Shaping a minibinder against a subunit of DNA polymerase V

The surface this binder covers is made of beta strands and their neighboring loops, with aromatic side chains lying among charged and polar ones. It belongs to the autoproteolytic subunit of the bacterial translesion, error-prone DNA polymerase V. All structures and binding effects here are model predictions, and experiments might show something different.

Target sequence: MDKILDLNDLVIKHPQATFFVRVSGNSMINAGIKDGDILVIDKSLEPVEGKIVIANVDGEFVLKRIRKKGGKLYLYPENSDFNPIEIKEGMECEIWGVVTYVIHTIL

Starting binder: EDYKQKIEIIFPYKDTKVVAIKASEADKYNFTPENWNKDKKGNPAYDPDVEITSDGDNRSQLFAFKKAGTYYIYAFQKGAKEPAVLKIKVK

Folding the sequences together gives this model.
């Protein structure tokens, strides 16, 4: 008897800390994420060096990898056409959580 | 459209309770599982500049922000003792 794969069981490790965001419009275009994609976000995971996070930085959503260099925090792009963002005093940066999956519709 | 920003958030549990308020108004609220939808004076907790549209199971929540500002989104999933809190700046 085969078990049915439930995608929630696959992608949800911490149910109370996991949520999904559907990308709509241009707010995520600079993160390299297409309209209609679904991000799986886990707020319980520590946003440490090397993790990919979704963050709201001065009103813009970005999908970037965390880099810590010389006591400074950077958000690095996953696309060479974009520049790293140094997180500086005076910037509003809210990390929503660590992105563990991107669900991209192919049609 | 009259909206500055829209975002759809999907929660793993049906019947998740959500509210959005301006961060500048946060002192009016002390949300708990028992009081997730009212301010400290007992008035309904809502922001007229944020429309929230839910699916039939209240798992998919579409937040539509009419005005620039900084907002908190609170989400109480079934059985949670504290809300999940998200902060968003809308330009």
């Amino acid at each position: 008897m085969d078990k049915i794969l439930d995608l929630n069981d696959l992608v949800i490790k911490h149910p109370q800390a996991t949520f999904f965001v559907r990308v709509s419009g241009n707010s995520m275009i600079n993160a390299g994420i297409k309209d209609g994609d679904i991000l799986v976000i886990d707020k319980s995971l520590e946003p440490v060096e090397g993790k990919i996070v979704i963050a709201n930085v001065d009103g813009e959503f970005v999908l970037k990898r965390i880099r810590k260099k010389g006591g400074k925090l950077y958000l690095y792009p996953e696309n060479s056409d974009f520049n790293p963002i140094e997180i500086k005093e005076g910037m509003e940066c809210e990390i929503w959580g660590v992105v563990t999956y991107v669900i991209h519709t192919i049609l | 459209e009259d909206y500055k920003q829209k975002i759809e958030i999907i929660f793993p549990y049906k019947d998740t309770k959500v509210v959005a308020i301006k961060a500048s108004e946060a002192d009016k609220y002390n949300f708990t599982p028992e009081n997730w939808n009212k301010d400290k004076k007992g008035n309904p907790a809502y922001d007229p500049d944020v429309e929230i549209t839910s699916d039939g199971d209240n798992r998919s929540q579409l937040f539509a922000f009419k005005k620039a500002g900084t907002y908190y989104i609170y989400a109480f999933q079934k059985g949670a003792k504290e809300p999940a809190v998200l902060k968003i700046k809308v330009k």

The 91-residue binder meets the target mainly through its first and sixth strands. Each step mutates the current lead, meaning the best design so far, and is judged against it.

Problem: Binder Ile10, in the first strand, packs against target Phe20 and shares a backbone hydrogen bond with it. What does I10E do?

Solution: It is expected to reduce affinity sharply, and no reliable binding pose emerges. Glutamate probably pays a high price for shedding water beside an aromatic ring.

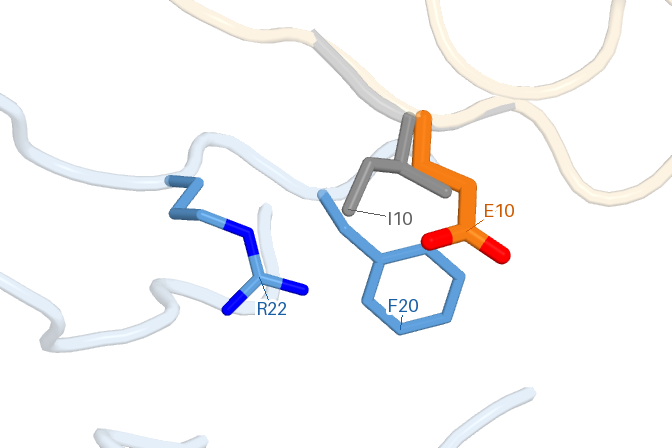
I10E beside target Phe20 and Arg22, with the old side chain gray, the new one orange and target residues blue. The close-ups each come from a single predicted structure, whose polar contacts are dashed; the text follows the consensus of the predictions, so the two can differ.

Problem: Binder Glu8 meets target Arg22 through a backbone hydrogen bond, packing and a salt bridge. How does E8R fare?

Solution: Predicted affinity drops steeply, and the binder cannot be placed with confidence. The likely cause is that two positive charges now repel where opposite charges attracted.

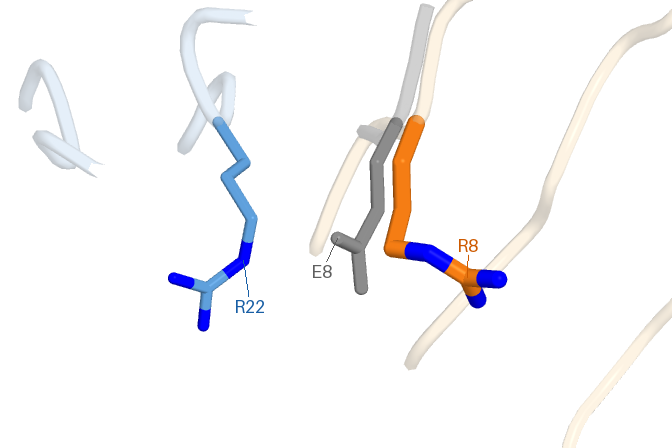
E8R next to target Arg22.

Problem: Binder Ile10 rests on target Phe20. In the sixth strand, Lys89 touches target Asp58 and Gly59, forms a salt bridge with Glu92 and bonds to Asn56 through its backbone. What follows from I10W/K89G?

Solution: The pair is expected to reduce affinity. Trp10 additionally reaches target Arg22 and Ile38, while Gly89 keeps only the backbone bond. Either the bulky ring or a flexible glycine within a strand could be responsible.

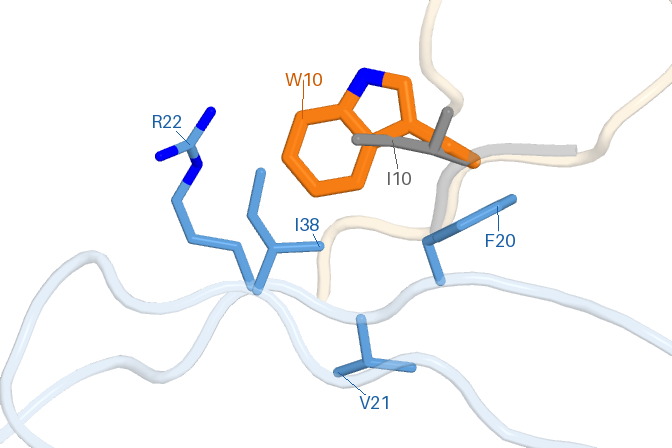
I10W among target Phe20, Val21, Arg22 and Ile38.

Problem: Binder Ile9 packs against target Phe19 and Trp96, and Ile10 against Phe20. What happens with I9V/I10V?

Solution: A large loss of affinity is predicted. Val10 keeps its contacts, but Val9 no longer reaches target Trp96. Removing a carbon from each side chain may loosen the packing on both faces of the strand.

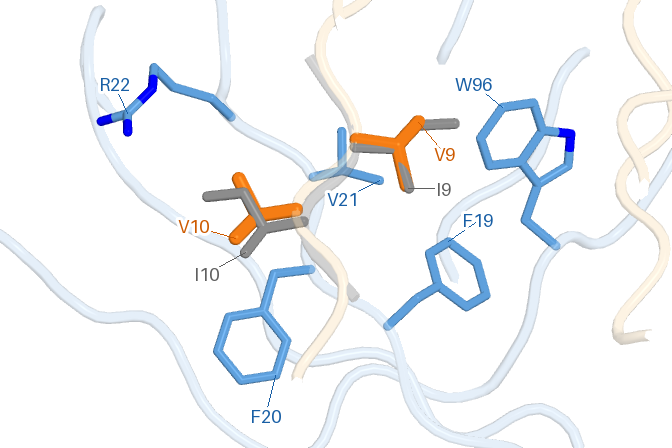
I9V/I10V with target Phe19, Phe20, Val21, Arg22 and Trp96.

Problem: Binder Leu86 sits against target Phe19, Lys43 and Trp96, while Ile10 covers Phe20. What is the effect of I10V/L86I?

Solution: This is expected to reduce affinity greatly, and it leaves no dependable pose. Isoleucine branches closer to the backbone than leucine and may fit poorly, though the shorter Val10 could share the blame.

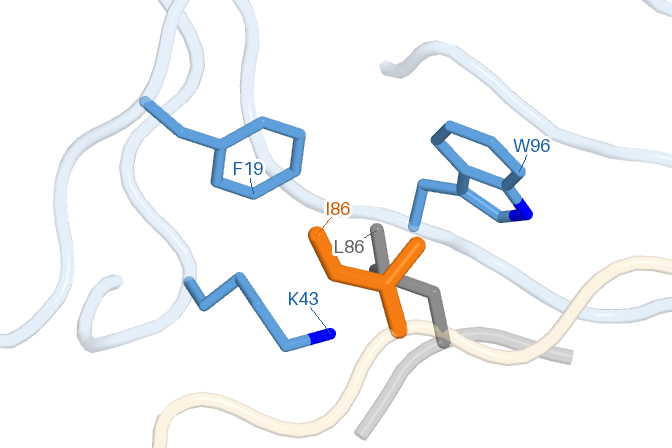
L86I near target Phe19, Lys43 and Trp96.

Problem: Binder Lys78, in a loop, only grazes target Gln16. Does K78R change anything?

Solution: Predicted affinity is essentially unchanged, so the starting design remains the current lead. Arginine keeps the charge and the same glancing contact, which suggests this side chain contributes little.

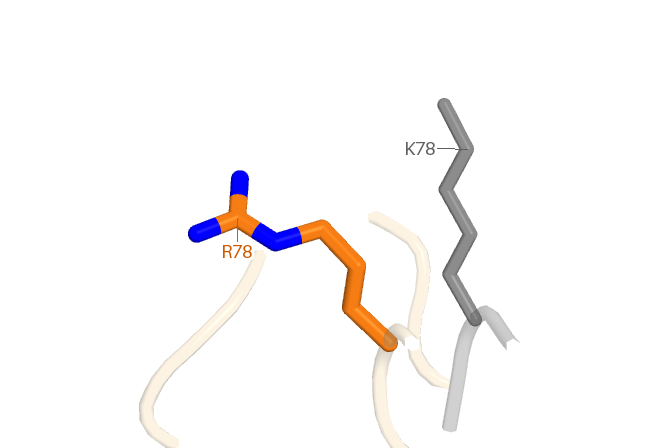
K78R, with no target residue near enough to be drawn.

Problem: Binder Ile88 packs against target Phe61 and Trp96, and Lys89 lies over Asp58 and Gly59 with its salt bridge to Glu92. Where does I88T/K89L lead?

Solution: The pair is expected to enhance affinity and becomes the current lead. Thr88 trades the aromatic contacts for a hydrogen bond to target Asn56, while Leu89 gives up the salt bridge but still covers Asp58 and Gly59. Binder Tyr13 also gains contact with target Ile12. Threonine's hydroxyl may suit this polar edge, and exposed salt bridges are often worth little, but neither mutation can be credited alone.

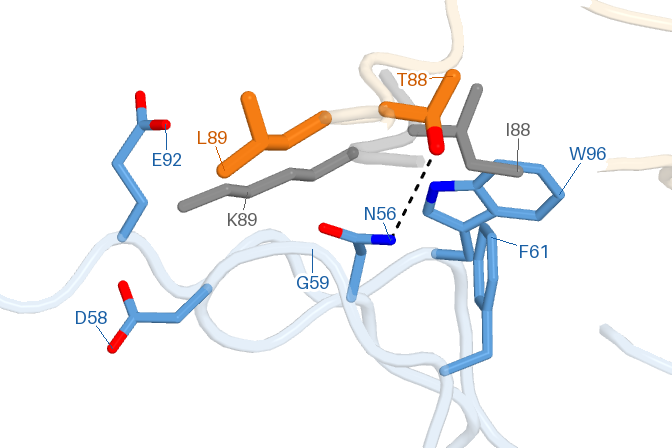
I88T/K89L with target Asn56, Asp58, Gly59, Phe61, Glu92 and Trp96.

Problem: Just past the first strand, binder Pro12 touches target Ile12, Thr18 and Phe20, and its backbone bonds to Asn8. What does P12G bring?

Solution: Modelled affinity falls a long way, with no trustworthy pose. Glycine removes the ring's packing surface and probably frees a loop that proline holds in shape.

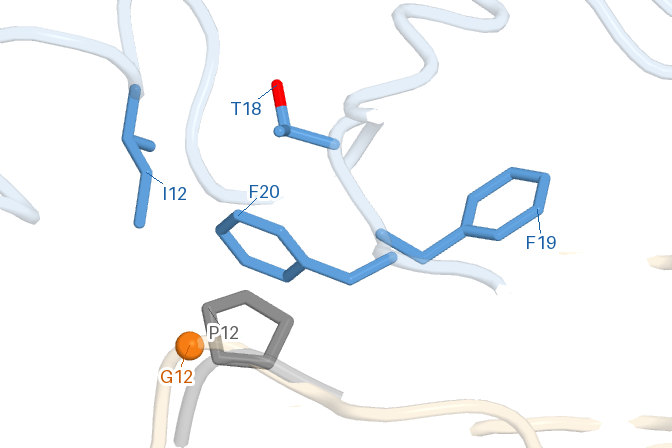
P12G beside target Ile12, Thr18, Phe19 and Phe20.

Problem: Binder Ile9 contacts target Phe19 and Trp96. Lys87 lies against target Glu94, with a backbone bond to Trp96. How does I9V/K87L compare?

Solution: It is expected to reduce affinity. Both new residues keep the old partners, so their contacts do not explain the result. Elsewhere, binder Gln5 gains contacts with target Gly59 and Phe61, while Tyr13 leaves target Ile12, hinting at a small shift in the fit.

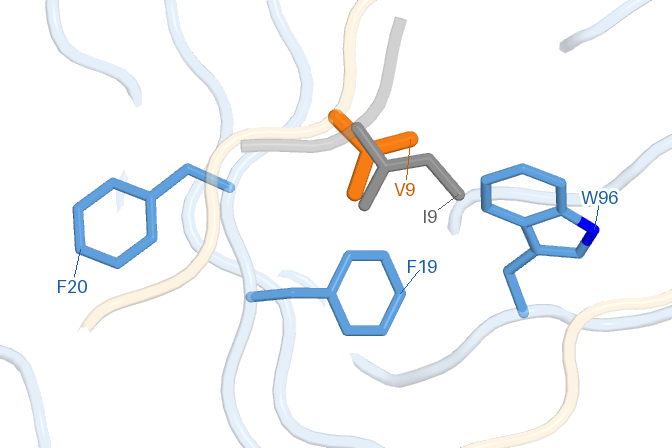
I9V with target Phe19, Phe20 and Trp96.

Problem: Binder Tyr13 packs against target Ile12 and Pro15, and Leu89 against Asp58 and Gly59. What comes of Y13Q/L89T?

Solution: The prediction is much weaker binding, without a credible pose. Both mutations put smaller, more polar side chains at packing sites, which may loosen two separate parts of the interface.

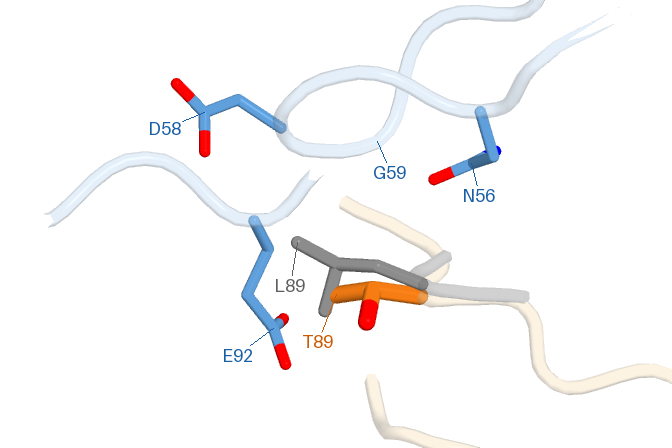
L89T laid onto the earlier design's pose, near target Asn56, Asp58, Gly59 and Glu92.

Problem: Binder Gly79 brushes target Gln16, and Ala80 packs against it. What does G79H/A80L do to this loop's fit?

Solution: Affinity is expected to decline. Leu80 adds contact with target Pro15, but His79 finds no stable partner. Binder Gln77 and Lys78 lose hydrogen bonds to target Thr18 and Gln16, so the added bulk may be displacing the loop.

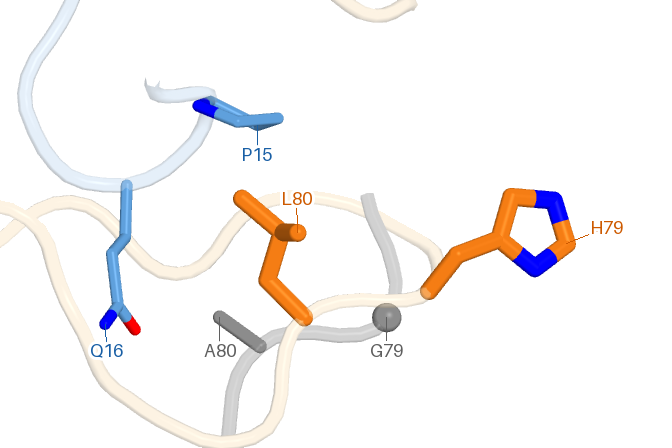
G79H/A80L near target Pro15 and Gln16, with the old binder laid onto the new pose.

Problem: Binder Ile10 still pairs with and packs against target Phe20. What does I10V do on its own?

Solution: It is expected to reduce affinity. Val10 retains both interactions, although binder Tyr13 loses touch with target Ile12. Valine presumably covers the ring less fully, which may also account for part of the earlier losses involving I10V.

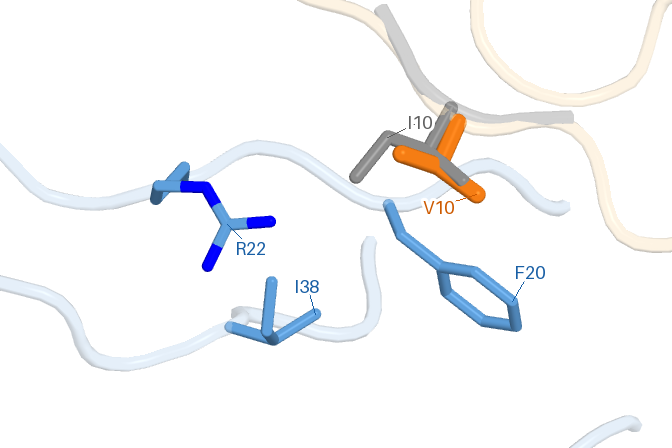
I10V with target Phe20, Arg22 and Ile38.

Problem: Binder Ile10 lies on target Phe20, and Tyr13 on target Ile12 and Pro15. How does I10K/Y13E turn out?

Solution: Computed affinity is far lower, and no convincing pose is found. Two charges now face largely nonpolar partners, and Lys10 may also be repelled by target Arg22. Their separate effects are unknown.

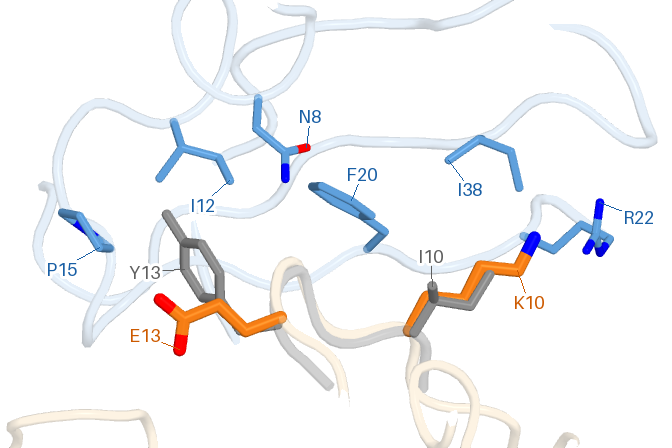
I10K/Y13E laid onto the earlier design's pose, with target Asn8, Ile12, Pro15, Phe20, Arg22 and Ile38.

Problem: Binder Gln77 hydrogen bonds to the backbone of target Gln16 and Thr18. What is the result of Q77E?

Solution: The mutation is expected to reduce affinity. Glu77 merely skims target Pro15 and Thr18, and binder Lys78 loses its backbone bond to Gln16. Glutamine can donate hydrogen bonds to backbone carbonyls and charged glutamate cannot, which likely explains the difference.

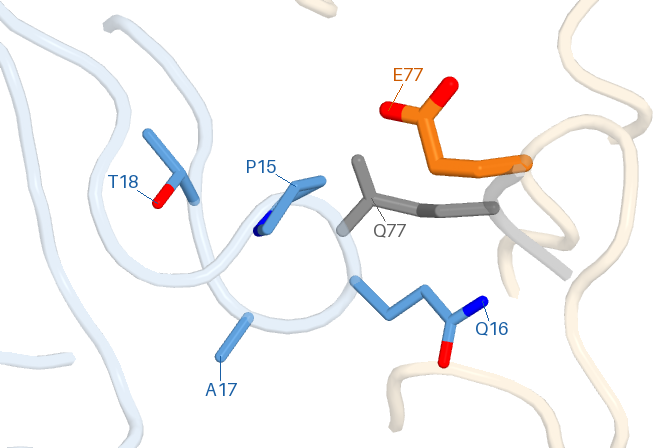
Q77E beside target Pro15, Gln16, Ala17 and Thr18.

Problem: Binder Phe11 packs against target Phe19, while Lys87 contacts Glu94 and bonds to Trp96 through its backbone. What happens with F11Q/K87L?

Solution: A major drop in affinity is predicted. Leu87 preserves its contacts, but Gln11 makes no lasting ones, and binder Gln77, Lys78 and Lys91 lose hydrogen bonds to the target. The missing aromatic contact is a plausible cause, though F11Q is not tested alone.

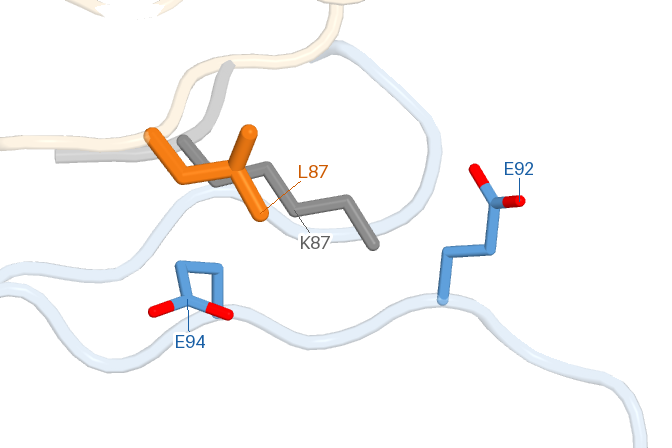
K87L near target Glu92 and Glu94.

Problem: Binder Leu86 occupies the space by target Phe19, Lys43 and Trp96. How does L86F fare there?

Solution: It is expected to enhance affinity, and joins Thr88 and Leu89 in the current lead. Phe86 has the same three partners, and its broad ring probably fills the space between them better. Binder Ile10 now also touches target Arg22, while Pro12 and Tyr13 give up some contacts.

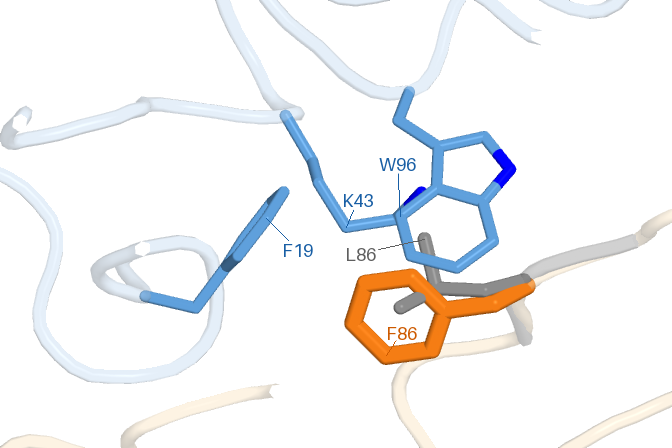
L86F among target Phe19, Lys43 and Trp96.

Problem: Binder Ile10 now packs against target Phe20 and Arg22, and Phe86 against Phe19, Lys43 and Trp96. What does I10E/F86I do?

Solution: Predicted binding weakens drastically, and the pose becomes uncertain. I10E did as much alone in the starting design, so this step says little about isoleucine at binder position 86.

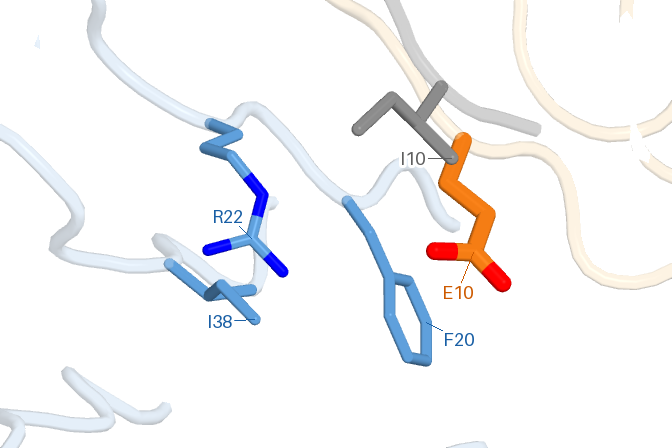
I10E with target Phe20, Arg22 and Ile38.

Problem: Binder Lys87 rests on target Glu94 and makes a backbone bond to Trp96. What difference does K87Y make?

Solution: Affinity is expected to stay about level, and the mutation is not kept. Tyr87 maintains both interactions, though binder Leu89 lacks a backbone bond to target Asn56 that the current lead has. The positive charge at position 87 seems dispensable.

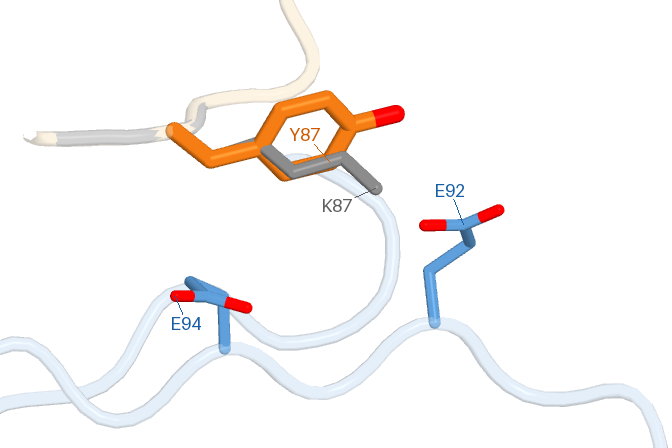
K87Y near target Glu92 and Glu94.

Problem: Binder Ala84 scarcely reaches target Gln16 and Lys43. The terminal Lys91 packs against target Asp58 and bonds to its backbone. What comes of A84M/K91Q?

Solution: The pair is expected to enhance affinity and becomes the current lead. Met84 packs against target Ala17, Phe19 and Lys43, while Gln91 only brushes Asp58 and Gly59. Methionine's long, flexible side chain plausibly fills room that alanine leaves empty, although the two mutations are not separated.

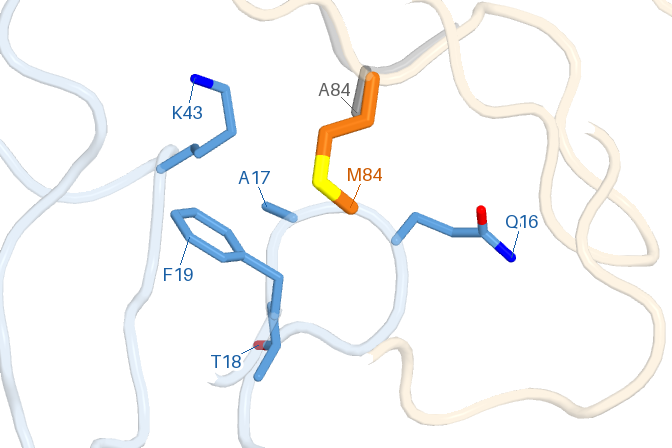
A84M with target Gln16, Ala17, Thr18, Phe19 and Lys43.

The best design overall carries A84M/L86F/I88T/K89L/K91Q. Its interface is modelled with confidence, and it is predicted to bind much more strongly than the starting binder.

Final binder: EDYKQKIEIIFPYKDTKVVAIKASEADKYNFTPENWNKDKKGNPAYDPDVEITSDGDNRSQLFAFKKAGTYYIYAFQKGAKEPMVFKTLVQ

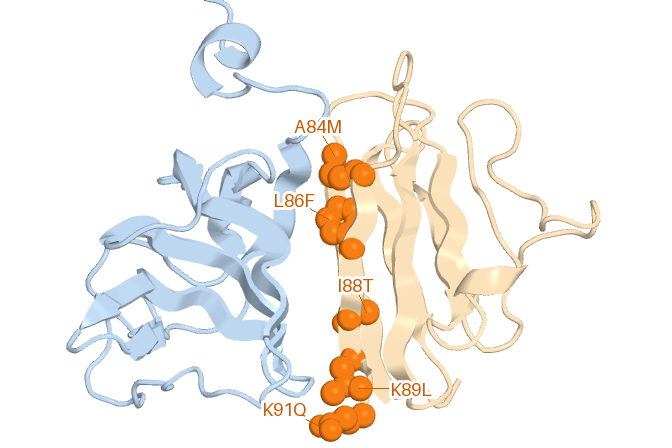
The final complex, with the target pale blue, the binder pale orange and the side chains that differ from the start as orange spheres.

For this target, the predictions favor generous nonpolar packing around its Phe19 and Trp96, supplied by binder Ile9, Phe11, Met84 and Phe86, with Ile7 covering target Phe61 and Trp96. The clearest single gain comes from an aromatic ring at binder position 86. Along the first strand, they favor isoleucine at position 10 against target Phe20 and an acidic residue at position 8 facing target Arg22.

Around that core, the predictions favor a rigid Pro12 and an aromatic Tyr13 in the binder, along with a hydrogen bond donor at position 77 for the target's loop backbone. Binder Thr88 and Leu89 together suit the edge formed by target Asn56, Asp58 and Gly59, while positions 78 and 87 allow some variation. The changes to avoid in the binder are a positive charge at 8, a charged or shorter side chain at 10, glycine at 12, an acid at 77 and, less certainly, polar replacements at 11 and 13 or extra bulk at 79 and 80.